Biochemist: The target is a bacterial ABM domain-containing protein, possibly just one domain of it, and the binder is an antibody Fv.

Target sequence: MIIILARINVRPEKRRELRLTFQAIVEQLRKERGCLRANFYQAAENENEFLVVEEWATHKDTNDHLASDLITVLIGAGSLMVRPPEIMIHTVNNSKKFGSDYQ

Starting Fv: VH: QVQLVQSGAEVKKPGASVKVSCKASGYTFTDYSISWVRQAPGQGLEWMGVILLGILTIYAQKLQGRVTMTTDTSTSTAYMELRSLRSDDTAVYYCARGHGNGNAVWGQGTTVTVSS VL: DIQMTQSPSSLSASVGDRVTITCRASEDIFFFLSWYQQKPGKAPKLLIYAADRLATGVPSRFSGSGSGTDFTLTISSLQPEDFATYYCQQYWRGFTFGQGTKLEIK

Co-folded model of the target and the binder:
Amino acid sequence: MIIILARINVRPEKRRELRLTFQAIVEQLRKERGCLRANFYQAAENENEFLVVEEWATHKDTNDHLASDLITVLIGAGSLMVRPPEIMIHTVNNSKKFGSDYQ
Amino acid sequence: QVQLVQSGAEVKKPGASVKVSCKASGYTFTDYSISWVRQAPGQGLEWMGVILLGILTIYAQKLQGRVTMTTDTSTSTAYMELRSLRSDDTAVYYCARGHGNGNAVWGQGTTVTVSS
Amino acid sequence: DIQMTQSPSSLSASVGDRVTITCRASEDIFFFLSWYQQKPGKAPKLLIYAADRLATGVPSRFSGSGSGTDFTLTISSLQPEDFATYYCQQYWRGFTFGQGTKLEIK
């Protein structure tokens, strides 16, 4: 499983436009092969700070997504941001649900 | 079959405006971005701007203020309007759907001639 | 704005030759680089995306390589139909094209 985190700082006057844009982006992400989950969150402690969380089933599905021009949509929204988004890609080797070990 | 069909050739005078249409078929229009690219005679390709998923429009810096790109989702049609035309705007104008995962689609091109 | 510089500007080669065209970005574009082929009077055709991925229906004699700022398009055995102009395009931030490389068949 692969997790992609995009950290976003919006220009205050562009906050509504960014929110609408990323709502549409996550809807498109959810249609892609291997996308297990895609969500867009606003930080409670800073209304201008946002996080996009993507979960992908396989390296192949992730690489196909990143190779497409849809990633340019996420980057191209930089005109709404104070600075370029920080994008981290995490490879998850093992996952377990909290409490699943207690029978 | 995925197709982008553009409006016909235009002849304009300096100072006028031109609006080129690009009708999409064979796919879900709002699932892809549409770019506009132009090519002056004997010159290379110049990116003009993109409409990302029908929502966010980004223009090339050189054209900011002179260009407007819009869509009509009910007709699956993208539009590009270039204002205050100059002779160096003479070019073939293409619309292009994003390649997704390796399948890029281009319109046939629209020749715009700007002459006095 | 990210600037893309191609080399050479033009090139003459014979059928069967190995041809290499290079493209340099003014800043790191990672692997977000496409190659297009354009024949006179026609719309561009996608050859390569994501630096090294072959587009749908493109012959395997075309290949791409590179990352960061330096990229290469290779035609392993040139065919008569490969006479065209070739463009690189970055798609990391915007969609800037290189100036083109005209390939002429001897």

Where is the site?

Structural biologist: On a helical surface, roughly residues 17–31 and 63–80. Numbering is sequential along each chain, and residues without a VH or VL label are the target's. All structures and binding outcomes here are computed, with no experiment behind them.

Biochemist: The starting Fv is the baseline. Round one combines VH D31→N, VH L56→F, VH G100→Y and VL F31→V. The aspartate binds Q28 and K31, the leucine contacts T21, A77 and L80, the glycine backbone hydrogen-bonds to D69, and the phenylalanine touches L66. Help, hindrance or neither?

Structural biologist: A predicted hindrance. No reliable pose emerges, and no single mutation can be blamed.

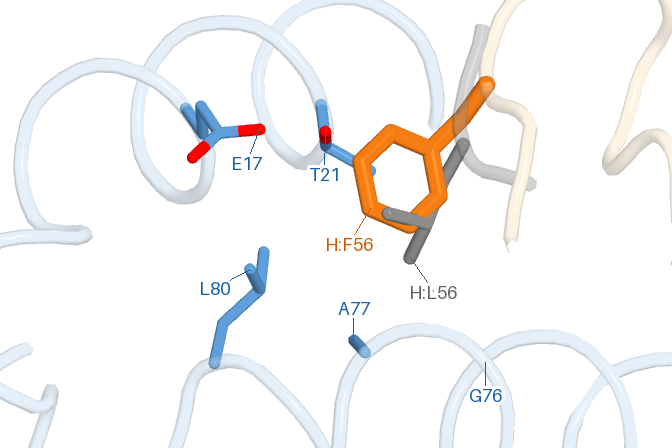
VH L56→F near E17, T21, G76, A77 and L80, with the old side chain gray, the new orange and target residues blue. Dashes in these pictures mark polar contacts in a single prediction; some don't hold up in repeat predictions, and the text doesn't count them.

Biochemist: VH T30→V replaces a threonine that grazes Q28. Claim: variant and baseline bind about equally. True or false?

Structural biologist: True, as modelled. Valine also just grazes Q28, suggesting a peripheral position, though VH I55 loses contact with A24. The baseline stays.

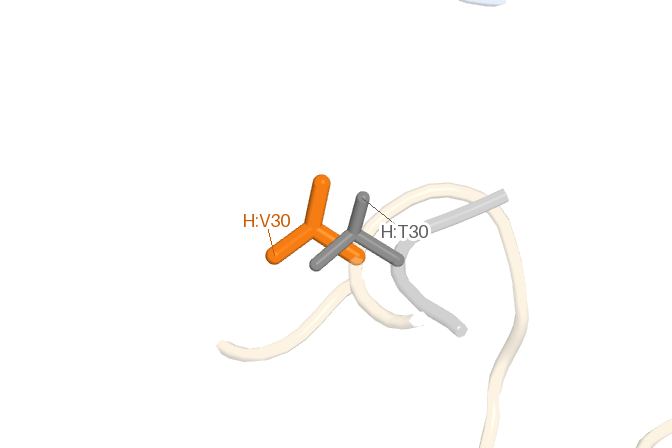
VH T30→V, with no target residue near enough to draw.

Biochemist: VH H99 lies against S68 and D69, its backbone hydrogen-bonding to D69. Does VH H99→F make the Fv stick better?

Structural biologist: No, predicted binding is far worse, with no dependable pose. A ring with no polar group may suit this polar patch poorly.

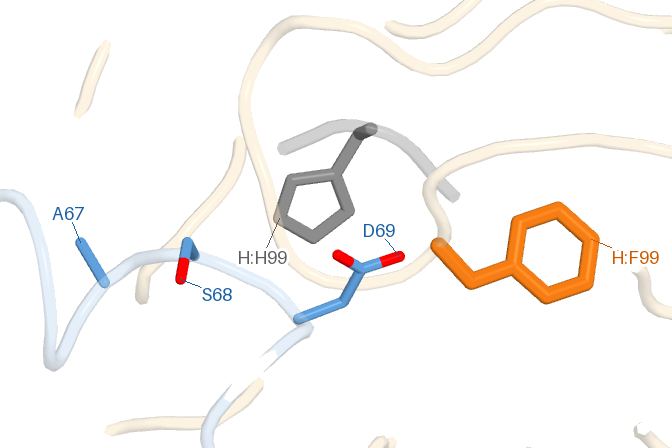
VH H99→F overlaid on the baseline pose, near A67, S68 and D69.

Biochemist: Take VH T30→E, L53→Y, I58→T and G98→S. The leucine contacts I25, Q28 and V73, and the isoleucine G76; the threonine and glycine brush Q28 and D69. Does binding strengthen?

Structural biologist: No, it is predicted to weaken greatly, leaving the pose uncertain. Tyrosine might crowd the leucine's niche, but it is one of four suspects.

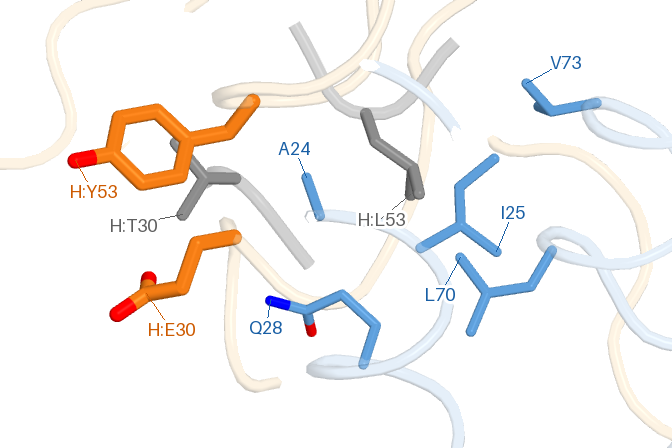
VH L53→Y and VH T30→E, with A24, I25, Q28, L70 and V73.

Biochemist: VL A50 rests against A67. Which way does binding move with VL A50→P?

Structural biologist: Downward, in the prediction, with no trustworthy pose. Proline may distort the loop at this close contact.

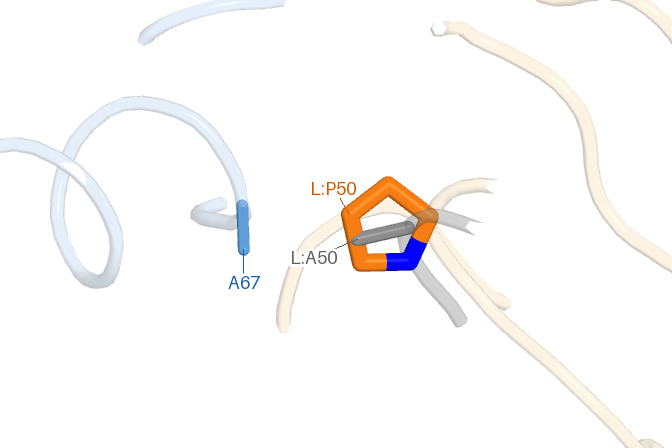
VL A50→P beside A67.

Biochemist: Now VH L56→Y, VL Y91→R and VL R93→M. The leucine covers T21, A77 and L80, the tyrosine touches D69 and hydrogen-bonds to the A67 backbone, and the arginine skims I75. Your verdict?

Structural biologist: A large predicted hindrance, and the pose is unresolved. Tyrosine may be too bulky for the leucine's spot, though it isn't isolated.

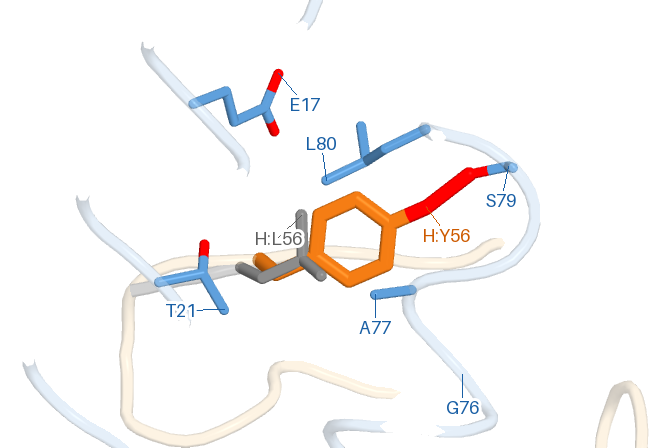
VH L56→Y among E17, T21, G76, A77, S79 and L80.

Biochemist: VH L56→Y returns with VL Y49→L and VL R93→E, also replacing a framework tyrosine on A67 and the arginine near I75. Claim: binding matches the baseline.

Structural biologist: False; it is computed to be far worse, with no credible pose. The shared VH L56→Y looks suspect, but lost cover over A67 could contribute.

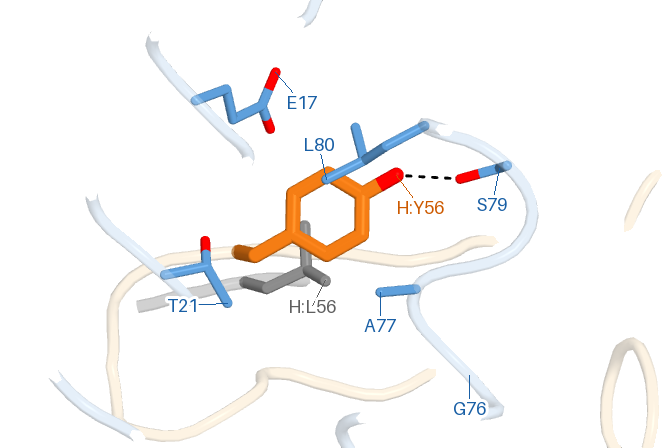
VH L56→Y with E17, T21, G76, A77, S79 and L80.

Biochemist: Consider VH A104→G with VL I29→V, Y91→E and R93→N. The first two positions make no steady contact; the tyrosine meets A67 and D69, and the arginine grazes I75. Does it stick better?

Structural biologist: No, predicted binding stays roughly level, so the baseline stands. The glutamate only brushes I75, and the other three make no lasting contact. VH L52 gains G76 and VL F32 gains I75, while VH D31 loses its K31 salt bridge. The tyrosine seems dispensable.

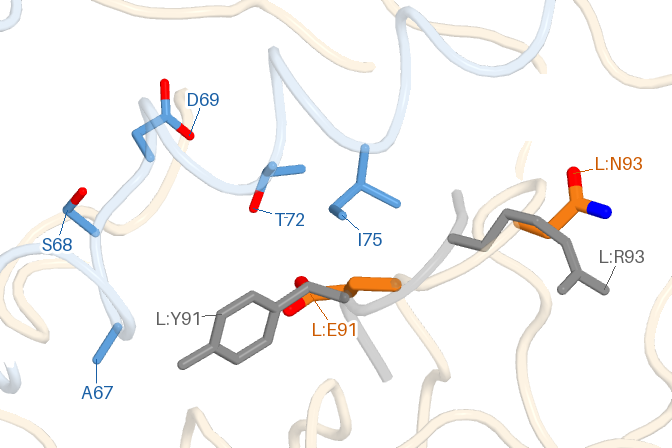
VL Y91→E and VL R93→N, with A67, S68, D69, T72 and I75.

Biochemist: Does VH L56→V alone, at the contact with T21, A77 and L80, strengthen binding?

Structural biologist: No, modelled binding gets much weaker, without a settled pose. Valine is hydrophobic too, but shorter and branched nearer the backbone, so leucine's reach and shape probably matter.

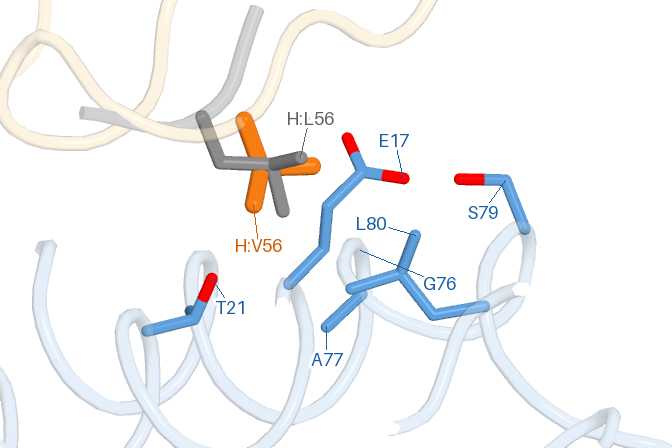
VH L56→V facing E17, T21, G76, A77, S79 and L80.

Biochemist: Next come VH D31→E, L52→S and L56→H, plus VL R53→L. The aspartate binds Q28 and K31, and the leucines contact V73 and the L80 patch. The arginine salt-bridges D64, hydrogen-bonds to the N63 backbone and touches A67. Which direction?

Structural biologist: Sharply downward, by prediction, with no reliable pose. Two greasy contacts turn polar and a salt-bridging charge disappears; any of these could be responsible.

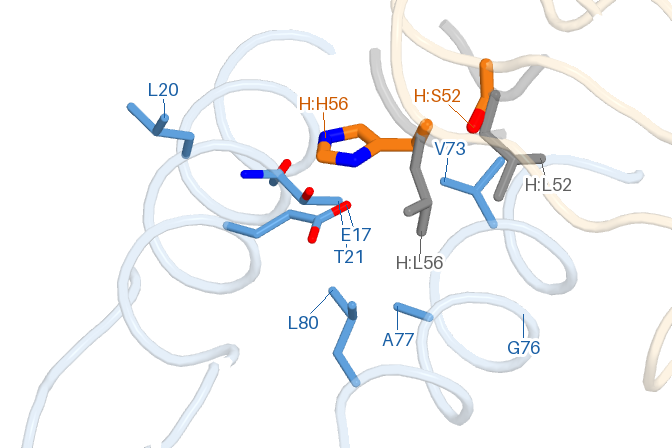
VH L56→H and VH L52→S overlaid on the baseline pose, with T21, V73, A77 and L80.

Biochemist: What about VH G100→T and G102→D with VL R53→Y and W92→F? The first glycine bonds to D69, the second has no steady contact, the arginine holds N63, D64 and A67, and the tryptophan touches I75. Help, hindrance or neither?

Structural biologist: A major predicted hindrance, with the pose in doubt. Losing the arginine's charge or the glycines' flexibility could explain it.

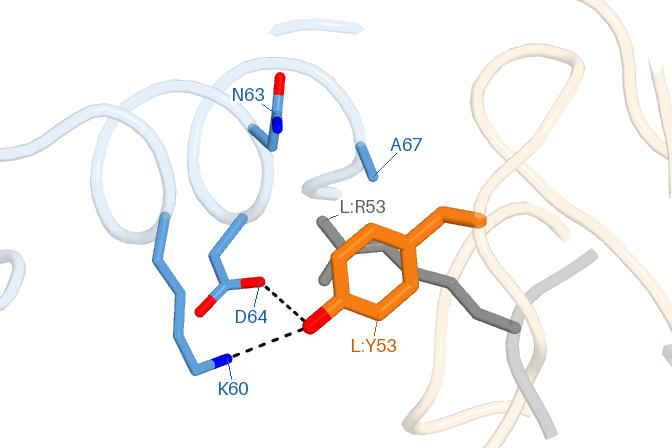
VL R53→Y near K60, N63, D64 and A67.

Biochemist: VH T30→D, D31→S and L52→G alter the light touch on Q28, the bonds to Q28 and K31, and the V73 contact. Claim: binding is about unchanged.

Structural biologist: False; it is expected to be far worse, and no convincing pose appears. Glycine presumably leaves V73 uncovered, though the three effects are entangled.

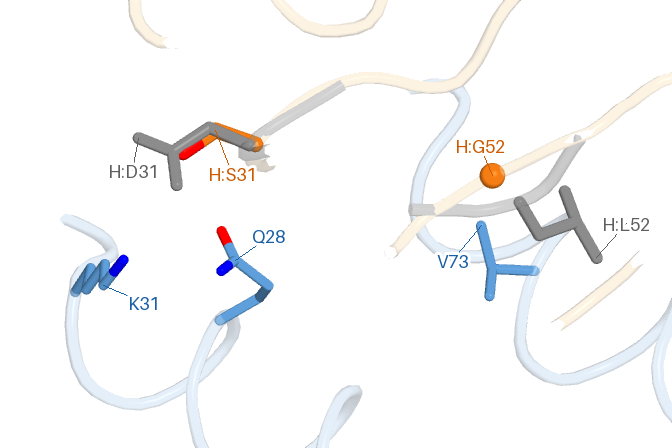
VH D31→S and VH L52→G overlaid on the baseline pose, with Q28, K31 and V73.

Biochemist: VL Y91→Q alone replaces the tyrosine on D69 and the A67 backbone. Does the Fv stick better?

Structural biologist: Yes, predicted binding improves, making this the baseline. Glutamine contacts T72 and VL F32 gains I75, while VH I55 loses A24 and VH H99 its backbone bond to D69. A slimmer, neutral side chain may fit better beside acidic D69, but the contacts don't fully explain the gain.

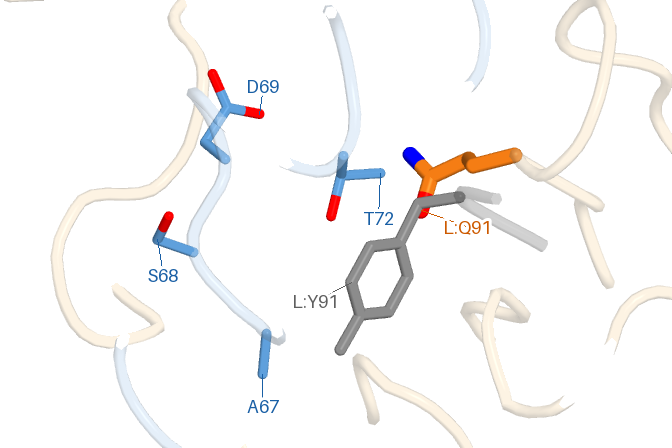
VL Y91→Q with A67, S68, D69 and T72.

Biochemist: In this baseline, VH D31 hydrogen-bonds to Q28, VH L53 contacts A24, I25 and L70, and VH L56 contacts E17, L18, T21 and L80. Do VH D31→T, L53→K and L56→I strengthen binding?

Structural biologist: No, computed binding is much weaker. The pose shifts, threonine and lysine make no steady contact, and isoleucine just skims V73 and A77. Lysine's charge probably suits that hydrophobic patch badly, and isoleucine branches like valine.

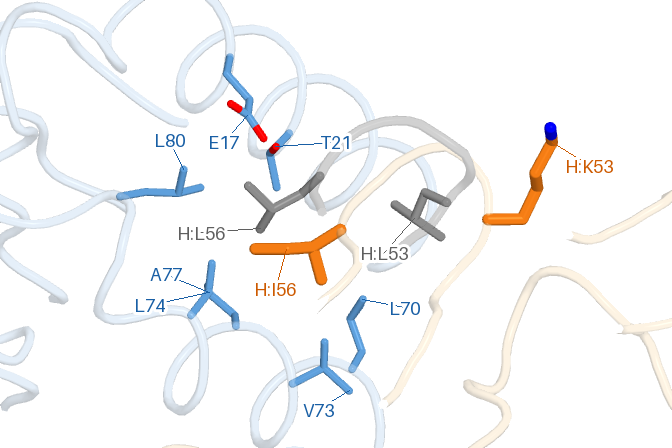
VH L56→I and VH L53→K, with T21, L70, V73, A77 and L80.

Biochemist: Then VH D31→S, L52→F, I58→T and H99→Y, whose present residues contact Q28, V73 and L74, A77, and D69, respectively. Which way does binding go?

Structural biologist: Upward, in the model, and all four join the baseline. Serine keeps the Q28 hydrogen bond, phenylalanine covers V73 and G76, threonine makes no steady contact, and VL Q91 loses T72. Tyrosine lies on S68 and D69, regains the backbone bond to D69 and hydrogen-bonds to the A67 backbone. Its hydroxyl may supply what VH H99→F lacked, but the background differs and no mutation earns sole credit.

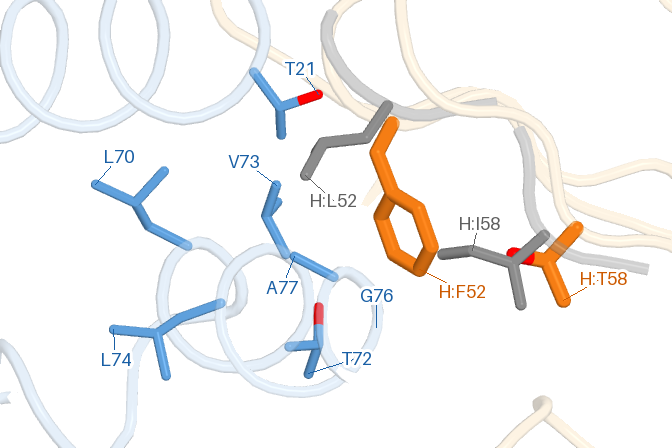
VH L52→F and VH I58→T, with T72, V73, L74, G76 and A77.

Biochemist: VL F31 leans on L66. Your verdict on VL F31→Y?

Structural biologist: A predicted hindrance, so the baseline holds. Tyrosine keeps the contact and adds a hydrogen bond to the L66 backbone, and VL F32 gains T72. These contacts don't explain the decline.

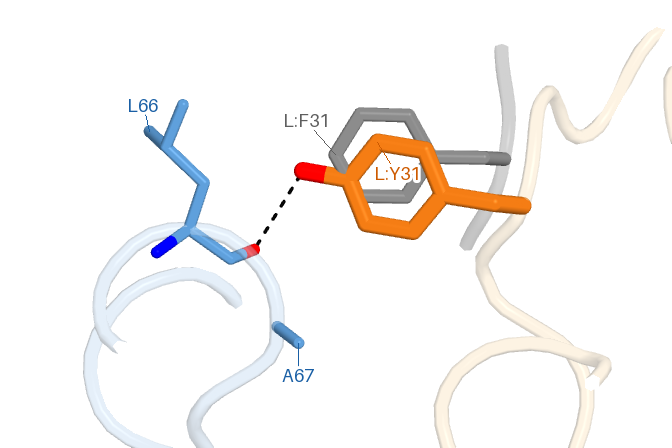
VL F31→Y beside L66 and A67.

Biochemist: Now VL F31→Y comes with VL D52→S and W92→F. The phenylalanine touches L66, the aspartate nothing steadily, and the tryptophan I75. Claim: it binds about like the baseline.

Structural biologist: False; it is predicted to bind better and becomes the baseline. Tyrosine again bonds to L66, serine makes no steady contact, phenylalanine keeps I75, and VL F95 loses T72. Since tyrosine alone hurts, the gain probably depends on one or both companions, perhaps through less negative charge facing an acidic region or a neater fit on I75.

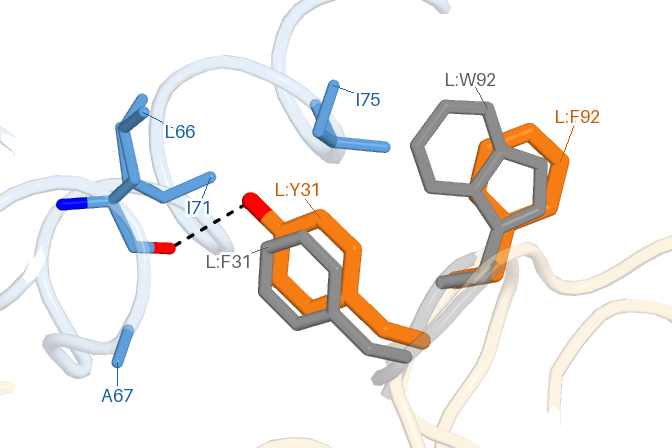
VL F31→Y and VL W92→F, with L66, A67, I71 and I75.

Biochemist: VL R53 still engages N63, D64 and A67. Does VL R53→N make it stick better?

Structural biologist: No, predicted binding is far worse. The pose changes and asparagine makes no steady contact, probably lacking the length and charge to hold D64.

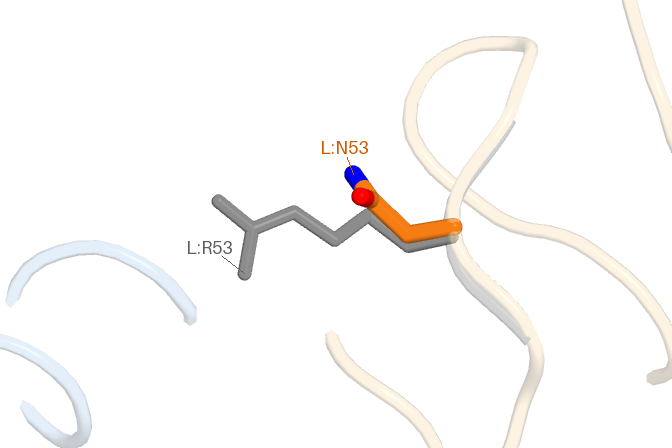
VL R53→N with the two binders overlaid and no target residue near enough to draw.

Biochemist: Which design comes out best?

Structural biologist: The one carrying VH D31→S, L52→F, I58→T and H99→Y with VL F31→Y, D52→S, Y91→Q and W92→F. It is predicted to bind far better than the start, with a confidently modelled interface.

Final Fv: VH: QVQLVQSGAEVKKPGASVKVSCKASGYTFTSYSISWVRQAPGQGLEWMGVIFLGILTTYAQKLQGRVTMTTDTSTSTAYMELRSLRSDDTAVYYCARGYGNGNAVWGQGTTVTVSS VL: DIQMTQSPSSLSASVGDRVTITCRASEDIFYFLSWYQQKPGKAPKLLIYAASRLATGVPSRFSGSGSGTDFTLTISSLQPEDFATYYCQQQFRGFTFGQGTKLEIK

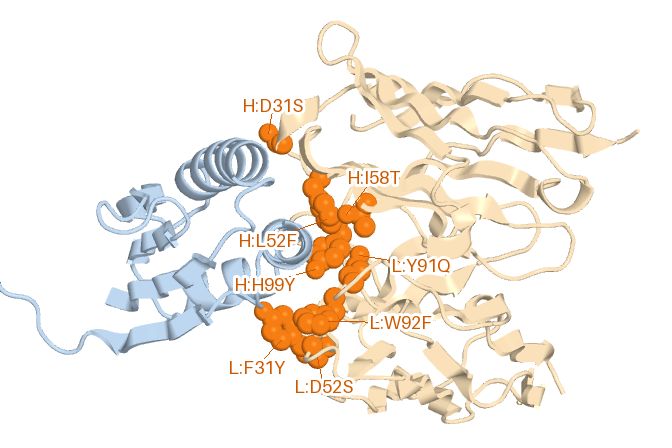
The final complex, target pale blue and binder pale orange, with side chains that differ from the start as orange spheres.

Biochemist: So what does this target want?

Structural biologist: The predictions favor leucine at VH 56, against T21, A77 and L80, and arginine at VL 53, against N63 and D64; even a single substitution at either costs heavily. They also favor alanine at VL 50 beside A67 and glutamine at VL 91.

With evidence only from combinations, they favor hydrophobic side chains at VH 52 and 53 over V73 and I25, a hydrogen-bonding residue at VH 31 for Q28, tyrosine at VH 99 and glycine at VH 100 along A67 to D69, and aromatics at VL 31 and 92 on L66 and I75.

They argue against shortening the VH leucine on L80, putting proline or a wholly nonpolar ring where VL A50 and VH Y99 respectively sit, and assuming that an extra hydrogen bond must help.